Side-chain swaps in an antibody Fv designed against a BrnT family toxin

An arginine at the start of a helix is the landmark of this site on a bacterial BrnT family toxin, lying where loops from both chains of the starting antibody meet. Nearby are acidic residues on the same helix, a hydrophobic patch on the strands and a largely basic rim.

Target sequence: MAIGFEWDERKRASNERKHGVDLLRAARIFEGEVLEAPDRRRDYGEPRFIAIGLVGDDCFVLVWTPRNGRRRLISAWKGGRDERQIHQDRVSGRNPRDG

Starting Fv: VH: QVQLVQSGAEVKKPGSSVKVSCKASGGTLDRSGVSWVRQAPGQGLEWMGWIYSLVDYPNYAQKFQGRVIITADESSNTAYMELNSLKSEDTAVYYCAKADYNEDSYTDYDDSSILAIWGQGTMVTVSS VL: DIVLTQTPLSLPVSLGDQASISCRSSQSLLDSKGNTYLHWYLQKPGQSPKLLIYKASNRYSGVPDRFSGSGSGTDFTLKISRVEAEDLGVYFCSQDYQVVGITFGAGTKLELK

Computed backbone of the complex, before any changes:
């Protein structure tokens, strides 16, 4: 039913030290509307995805990969005005390629 | 520190198109927007549009809607601006620019498109 | 579009003078969180613009402390306490109050008398 999460506890701690963000808190963006895109920055040898969403008043960017039928959490950081605008556009149904 | 290097000058005829490239080195494009700004000879600065390359999300100034296409190729760390249906009024220097993004800049403040890092500019001349 | 009006358009100075440049916005650039979305750039002859001041009053890295910015809402000022030769060029204010609607002032040319 609900898609589960998995994570590495060392990575979770490292992400919180580096970005000030708990991966598990950031994963709560999936409780609402998210904008999601494939992560095409590199060939990672696995599919990766980038999700942008809100948890309360915070905007998060979350990188994850599908693994064992779950979302494996890789990294997360807070989004600023740019990411909030992108999420707002997603909620309104705006198509970014209509130029 | 990230540096932005743009493609060379171009001379174009009216009605044609131009595509200017902007390659990042010493960093990535991935966590901030890349803006395109132009400057006609002897004139001020005009923002054309922006792309948030991480999720391939462009936005355009209303004046350029329908004529400009801004893209990014994350694998080559390069952004592109294509301007179609060129007119003599499009003769300008075209800049790419981005924020000086780093880990310390993602606090609760809105991290706007504060354009700290600029490419060297690309002169596009439109003449018959 | 938010219009930024700069005055003066040309500012002749002698080296060592204090210089003051005004930027007025057609609407408030202050958001509900207290952020002010007004920035200042310097473009020296033959060069790309360079960021000087962000969010009205914050000096960007490497910018000398003789540059200061002030203002809130609609009226903003850039001051140079003692003009040096490297400060000559065109100064632009810019706003990004709305992410998509970035605009610039027309510029103020700081030049020698």
């Amino acid at each position: 039913m609900a898609i589960g999460f998995e994570w590495d506890e060392r990575k979770r701690a490292s992400n919180e030290r580096k970005h000030g963000v708990d991966l598990l808190r950031a994963a709560r963006i999936f409780e609402g509307e998210v904008l999601e895109a494939p992560d095409r920055r590199r060939d990672y040898g696995e599919p990766r995805f980038i999700a942008i969403g809100l948890v309360g008043d915070d905007c998060f960017v979350l990188v994850w990969t599908p693994r064992n039928g779950r979302r494996r959490l890789i990294s997360a950081w807070k989004g600023g005005r740019d990411e909030r605008q992108i999420h707002q556009d997603r909620v309104s149904g705006r198509n970014p390629r209509d130029g | 520190q990230v540096q932005l290097v743009q493609s060379g000058a171009e001379v174009k005829k009216p009605g044609s198109s131009v595509k200017v490239s902007c390659k990042a080195s010493g960093g990535t494009l991935d966590r901030s927007g890349v803006s395109w700004v132009r400057q006609a000879p002897g004139q001020g600065l005009e923002w054309m549009g922006w792309i948030y390359s991480l999720v391939d999300y462009p936005n355009y100034a209303q004046k350029f809607q329908g004529r400009v296409i801004i893209t990014a190729d994350e694998s080559s760390n390069t952004a592109y601006m294509e301007l179609n249906s060129l007119k003599s009024e499009d003769t300008a220097v075209y800049y790419c620019a981005k924020a000086d993004y780093n880990e310390d800049s993602y606090t609760d403040y809105d991290d706007s498109s504060i354009l700290a890092i600029w490419g060297q500019g690309t002169m596009v001349t439109v003449s018959s | 579009d938010i219009v930024l009006t700069q005055t003066p358009l040309s500012l002749p100075v002698s080296l060592g003078d204090q210089a003051s440049i005004s930027c007025r916005s057609s609407q408030s650039l202050l958001d509900s969180k207290g952020n002010t979305y007004l920035h200042w750039y310097l473009q020296k002859p033959g060069q790309s613009p360079k960021l000087l001041i962000y969010k009205a009053s914050n000096r960007y890295s490497g910018v000398p402390d003789r540059f200061s910015g002030s203002g809130s809402g609609t009226d903003f000022t850039l001051k140079i306490s003692r003009v040096e030769a490297e400060d000559l060029g065109v100064y632009f204010c810019s706003q990004d109050y709305q992410v998509v609607g970035i605009t610039f002032g027309a510029g103020t040319k700081l030049e020698l008398k």

Nothing here is measured in a lab: structures and rankings alike are computed predictions. HC and LC mark the binder's heavy and light chains, and numbering runs sequentially along each chain, not by an antibody scheme. Each mutant is made from the incumbent, the best design so far, and compared with it.

In the starting model, the landmark arginine, target R81, meets HC D110 and LC Y37, D96, Y97 and V99. CDR-H2 covers the hydrophobic patch around target L35, I50 and I52, while CDR-H1 reaches target R41 and W77.

The mutant HC R31L/Y101L with LC K33G/Y97W ranks far worse than the starting design. Beforehand, HC R31 rests against target W77, LC Y97 hydrogen-bonds through its backbone to target R81, LC K33 sits near the like-charged target R84, and HC Y101 has no stable contact. The mutant cannot be placed reliably on the target, so the damage cannot be traced to any one swap.

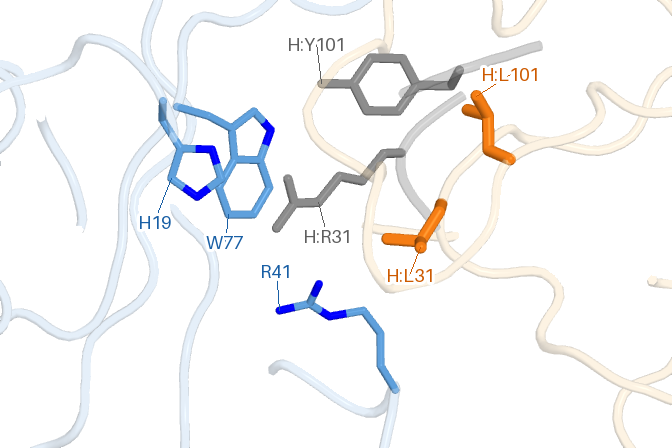
HC R31L/Y101L beside target H19, R41 and W77, with old side chains in gray, new ones in orange and target residues in blue. Throughout, dashed lines are the polar contacts of just the one model drawn; the text counts only contacts that most of the models share.

HC W50L, alone in CDR-H2, ranks far worse. The tryptophan lies against D82 and I86 on the target helix, and with leucine there is no dependable model of the complex. A branched aliphatic side chain is probably a poor substitute for a flat aromatic ring here.

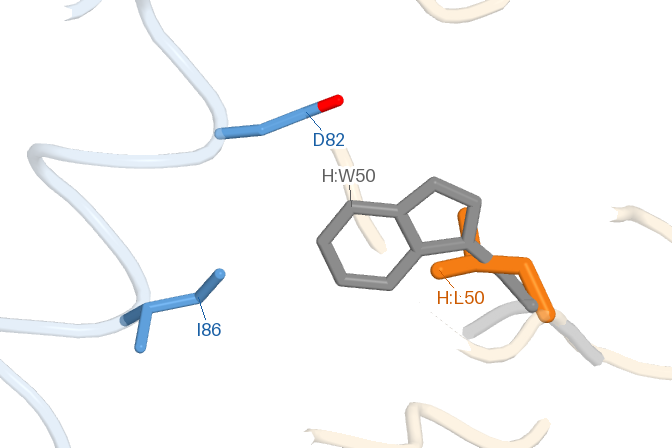
HC W50L with target D82 and I86.

Combining HC D30Y/E103Q/D110W with LC K33W gives a far worse ranking. The swaps remove the salt bridges from HC D30 to target R41 and from HC E103 to target K18, and put bulky rings at positions that faced target R81 and R84. No trustworthy pose emerges. Stripping acids from a binder that faces so many basic residues is a plausible cause, as is crowding.

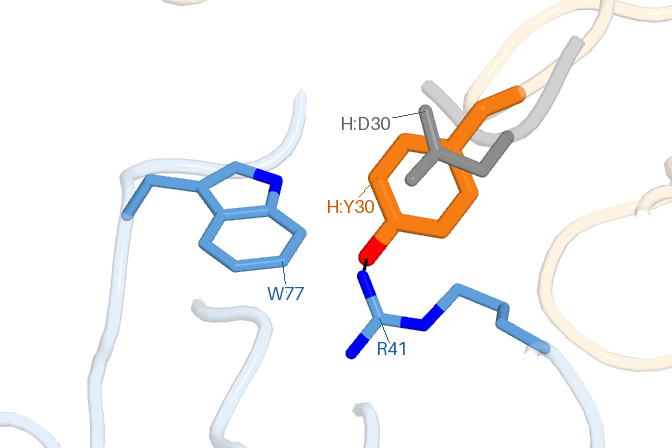
HC D30Y near target R41 and W77.

HC Y106T with LC Y97S ranks better and becomes the incumbent. In CDR-H3, HC Y106 hydrogen-bonds to target H19 and the backbone of target K18, whereas threonine holds no lasting contact. In CDR-L3, the serine only grazes target R81, without the earlier backbone hydrogen bond. Elsewhere, some packing on target I86 is lost, but HC D111 gains a salt bridge to target R81 and the HC S112 backbone bonds to target D82. The benefit may come from CDR-H3 resettling against the helix, though neither swap is isolated.

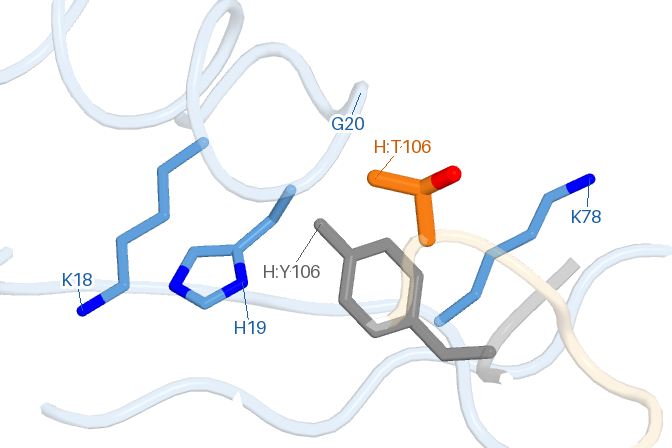
HC Y106T alongside target K18, H19, G20 and K78.

The HC R31L/Y52N mutant ranks far worse. In the incumbent, HC R31 leans on target W77, and HC Y52 lies against target E83 and I86 while hydrogen-bonding to the glutamate. Asparagine may be too short to do both jobs, but the mutant's placement is uncertain and either swap could be responsible.

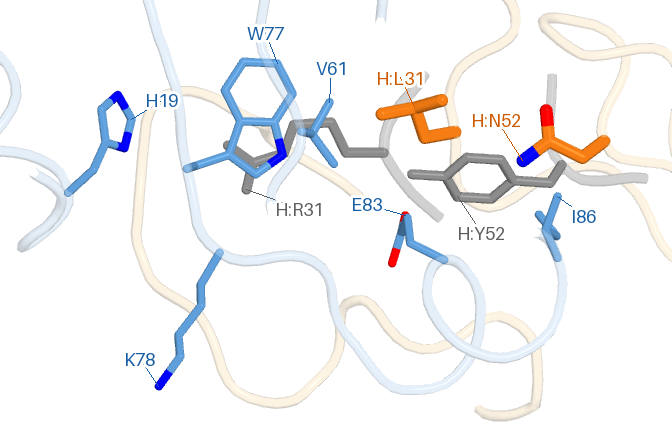
HC R31L/Y52N among target residues including W77, E83 and I86.

With HC D30E/V55L/Y57T/T106A, the design ranks far worse. HC V55 normally fits against target L35, A37 and I52, and HC Y57 spans target I86, D89 and P96. HC D30 pairs with target R41, while HC T106 has no regular partner. Enlarging one CDR-H2 side chain and shrinking another may spoil the hydrophobic fit, although there is no reliable pose in which to check this.

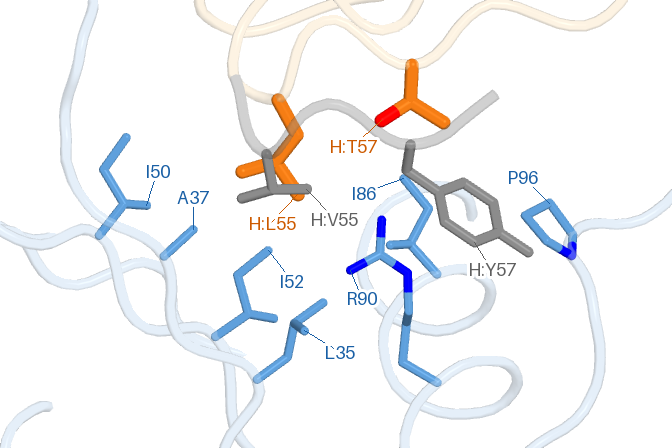
HC V55L/Y57T with target residues including L35, A37, I52, I86 and P96.

HC D30R/L54R/T107V plus LC D96N ranks far worse. HC R30 finds a salt bridge to target D39 but now sets a positive charge beside target R41. HC R54 brings a charged group to target I50 and W77, and HC V107, like the threonine before it, makes no consistent contact. LC N96 keeps the backbone hydrogen bond to target R81 but loses the salt bridge. The binder also shifts, and HC V55 leaves target I52. Any of these charge changes could contribute.

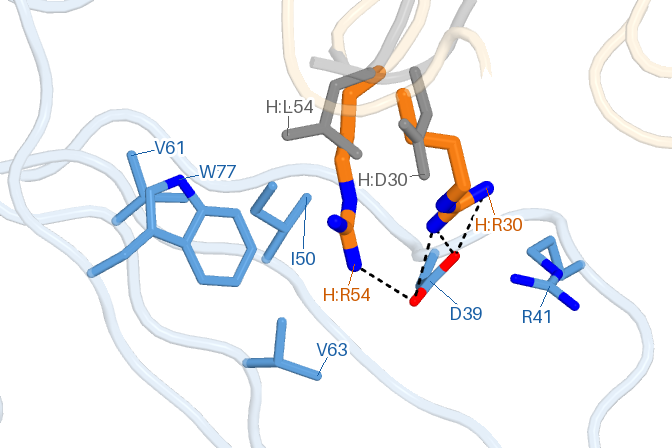
HC D30R/L54R with target residues including D39, R41, I50 and W77.

The single swap HC Y109P ranks better and is carried forward. The tyrosine has no settled contact, whereas proline lies along target K78, G79 and G80, just ahead of the helix. Glycines leave their backbone exposed, which probably suits a compact ring, and proline may also stiffen CDR-H3. HC D56 regains a salt bridge with target R97, while the recently acquired contacts of HC D111 and the HC S112 backbone disappear, suggesting that they are dispensable.

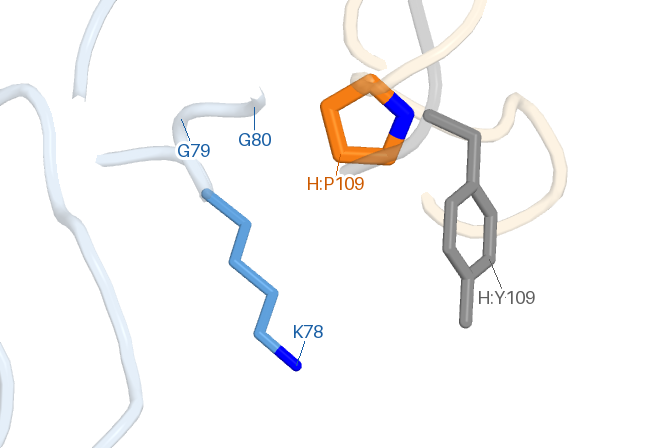
HC Y109P next to target K78, G79 and G80.

HC Y101Q leaves the ranking about the same and is not kept. This CDR-H3 tyrosine only brushes target W77 and K78, and glutamine makes no persistent contact, so there seems to be little at stake.

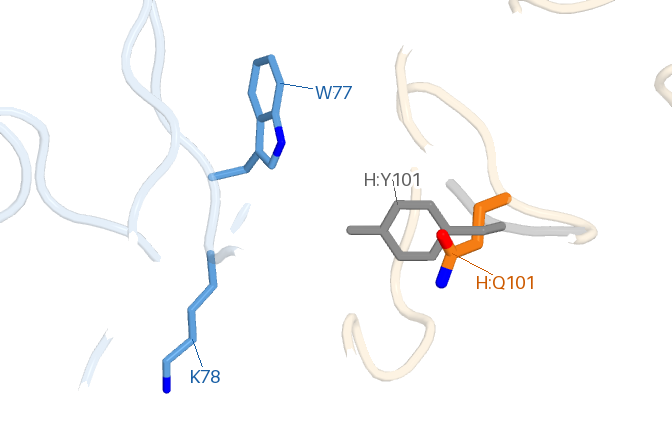
HC Y101Q with target W77 and K78.

The mutant pairing HC G33P with LC S97V ranks level with the incumbent, which stays. The CDR-H1 proline reaches target D82, as glycine did not, but HC W50 loses its contact with that residue, perhaps an even trade. LC V97 skims target R81 just as the serine does.

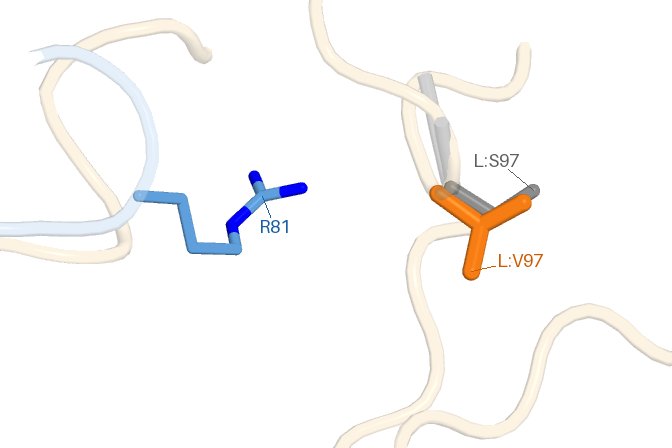
LC S97V beside target R81.

HC Y52K/D104G/D110Y together with LC V99I ranks far worse. HC K52 replaces the tyrosine's hydrogen bond with salt bridges to target D82 and E83, and HC G104 remains peripheral. However, HC Y110 loses the aspartate's packing and hydrogen bonds with target R81, and LC I99 no longer touches target Q85. The new salt bridges apparently do not make up for what is lost, though the swaps cannot be judged separately.

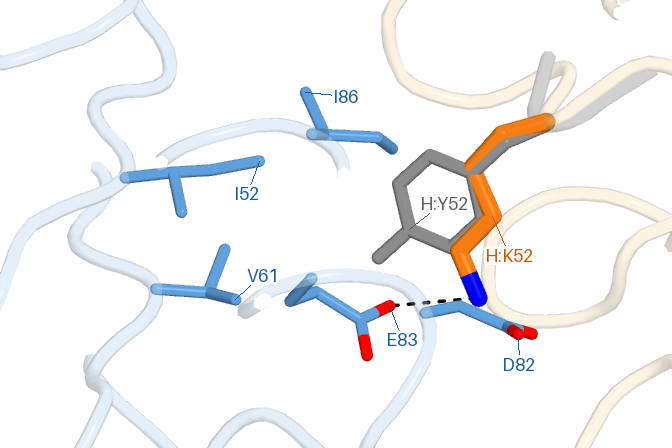
HC Y52K among target I52, V61, D82, E83 and I86.

HC G33P/S112N with LC S97V/V100T ranks better, and all four swaps enter the incumbent. HC P33 again meets target D82, and LC V97 still only skims target R81. HC N112 gives up the serine's hydrogen bond to target D82, while LC T100 settles against target Q85, which valine hardly reached. HC W50 trades target D82 for I86, and HC Y57 picks up target L35. Since HC G33P with LC S97V was neutral, the gain presumably needs one or both of the other swaps. Threonine may be the more suitable neighbor for a polar glutamine.

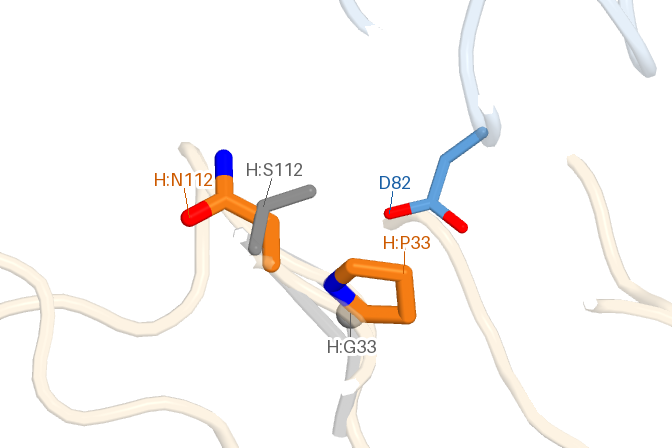
HC G33P/S112N around target D82.

LC Y37F, in CDR-L1, ranks about the same and is not adopted. Either ring lies against target R81, so the hydroxyl appears to add little.

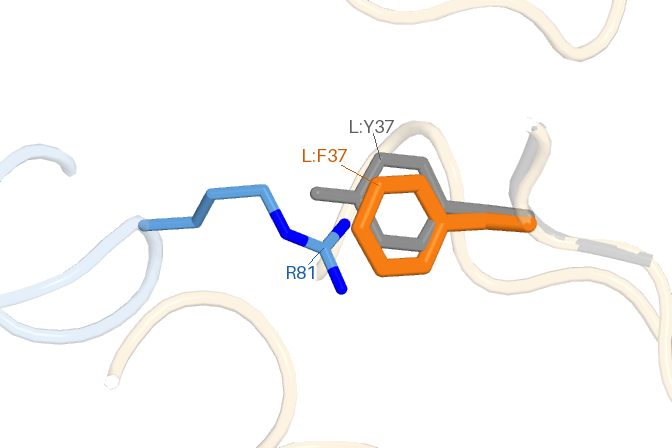
LC Y37F with target R81.

On its own, LC D96G ranks far worse. Glycine preserves the backbone hydrogen bond to target R81 but cannot form the salt bridge. The HC D110 backbone also loses its bond to that arginine, and LC T100 comes away from target Q85. This CDR-L3 carboxylate probably both balances the arginine's charge and holds it in place for its other partners, which would also fit the earlier mutant containing LC D96N.

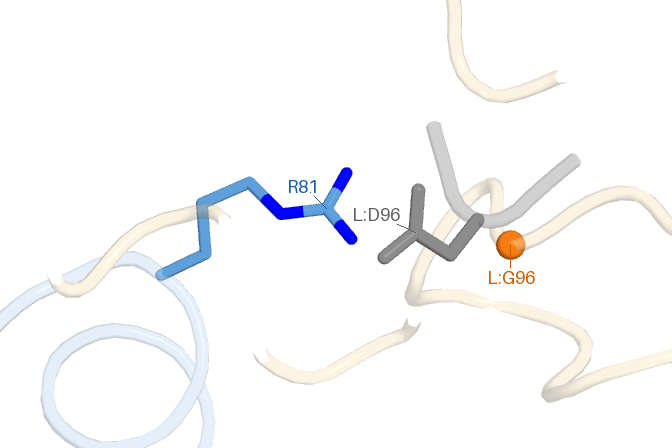
LC D96G with target R81.

The HC P33R/P109D/N112K and LC V99R mutant ranks worse. HC R33 adds a salt bridge to target D82 but approaches the like-charged target R81, and LC R99 exchanges contact with target R81 for a salt bridge to target D89. HC D109 only grazes the target glycines on which proline rested, and HC K112 is as marginal as the asparagine. Once more, added charge pairs accompany a lower ranking, possibly because close packing is sacrificed.

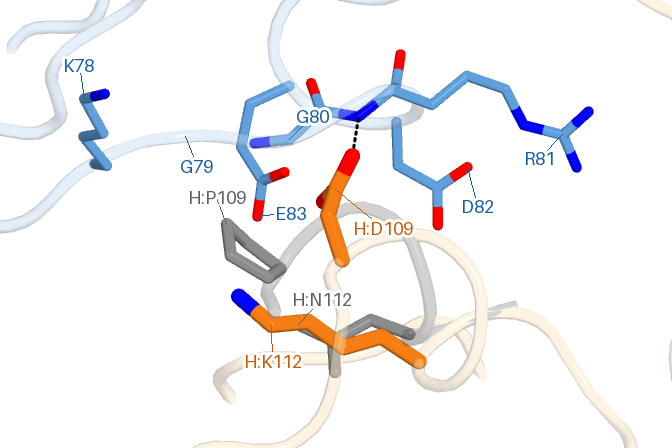
HC P109D/N112K along target K78 through E83.

HC R31S/L54F/Y57F/D104Y ranks far worse. In the incumbent, HC R31 touches target W77, HC L54 nestles among target R41, I50 and W77, HC Y57 covers target L35, I86, D89 and P96, and HC D104 scarcely reaches target K18. The mutant yields no credible pose, so its contacts cannot explain the drop.

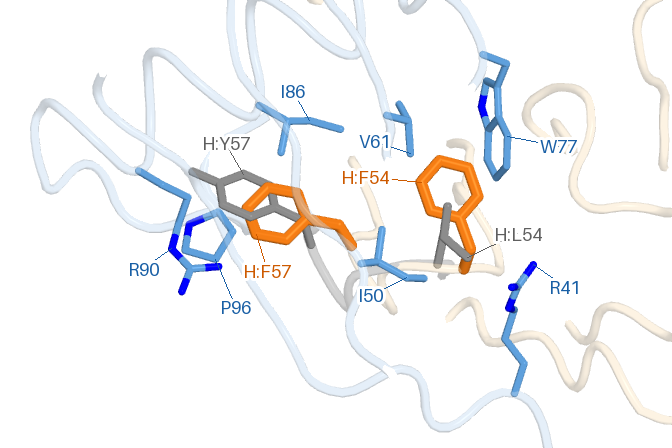
HC L54F/Y57F with target residues including R41, I50, W77, I86 and P96.

Taken alone, HC Y57F makes no appreciable difference to the ranking, and tyrosine stays. Phenylalanine keeps the packing on target L35, I86, D89 and P96, losing only the hydrogen bond to the aspartate. The ring therefore seems to matter more than its hydroxyl, and the preceding drop probably involves the other swaps.

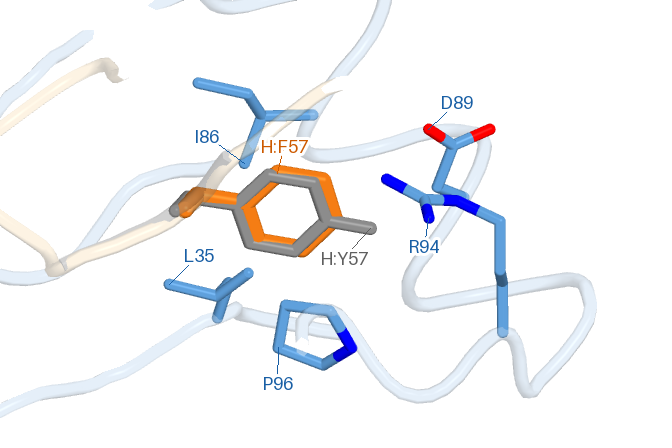
HC Y57F amid target L35, I86, D89, R94 and P96.

HC W50F ranks on a par with the incumbent and is not retained. Tryptophan touches target I86, whereas phenylalanine has no regular target contact. Given how badly leucine fared in the starting design, an aromatic ring here may serve mainly to support the binder's own loops.

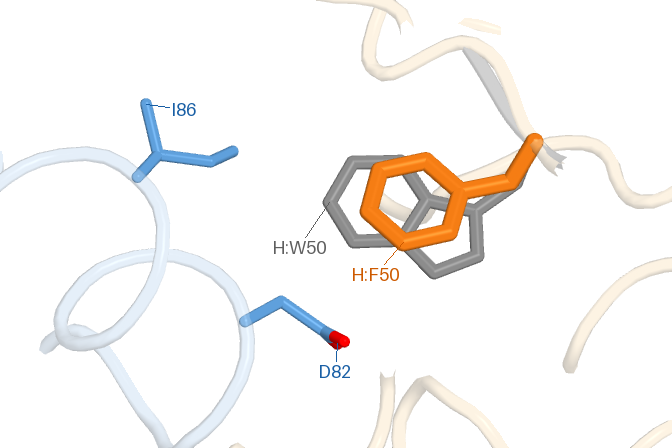
HC W50F with target D82 and I86.

The best design overall carries HC G33P/Y106T/Y109P/S112N and LC Y97V/V100T. It ranks far better than the start, and its interface is predicted with confidence.

Final Fv: VH: QVQLVQSGAEVKKPGSSVKVSCKASGGTLDRSPVSWVRQAPGQGLEWMGWIYSLVDYPNYAQKFQGRVIITADESSNTAYMELNSLKSEDTAVYYCAKADYNEDSTTDPDDNSILAIWGQGTMVTVSS VL: DIVLTQTPLSLPVSLGDQASISCRSSQSLLDSKGNTYLHWYLQKPGQSPKLLIYKASNRYSGVPDRFSGSGSGTDFTLKISRVEAEDLGVYFCSQDVQVTGITFGAGTKLELK

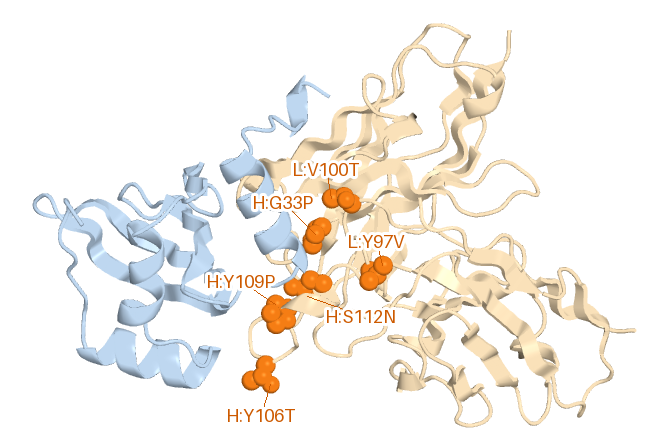
The whole final complex, with the target in pale blue, the binder in pale orange and side chains that differ from the start as orange spheres.

The predictions favor a binder that surrounds target R81 with acidic and aromatic side chains. The evidence is clearest for aspartate at LC 96, which is joined by HC D110 and a ring at LC 37, either tyrosine or phenylalanine. They also favor proline at HC 109 against target K78 to G80, and an aromatic residue at HC 50. On the hydrophobic patch and adjoining helix, the preferred arrangement keeps HC Y52, the modestly sized HC L54 and V55, and a ring at HC 57, with HC D30 paired to target R41 and HC R31 on target W77. Support for those choices comes mostly from combined swaps, as it does for smaller residues at HC 106 and LC 97 and threonine at LC 100.

The changes to avoid, on these predictions, are removing acids that face target arginines, replacing the HC 50 ring with leucine and, less certainly, pushing charge or extra bulk into the hydrophobic patch. No mutant that gains a salt bridge through a new lysine or arginine ranks better, so close fit appears to be a safer guide than added positive charge.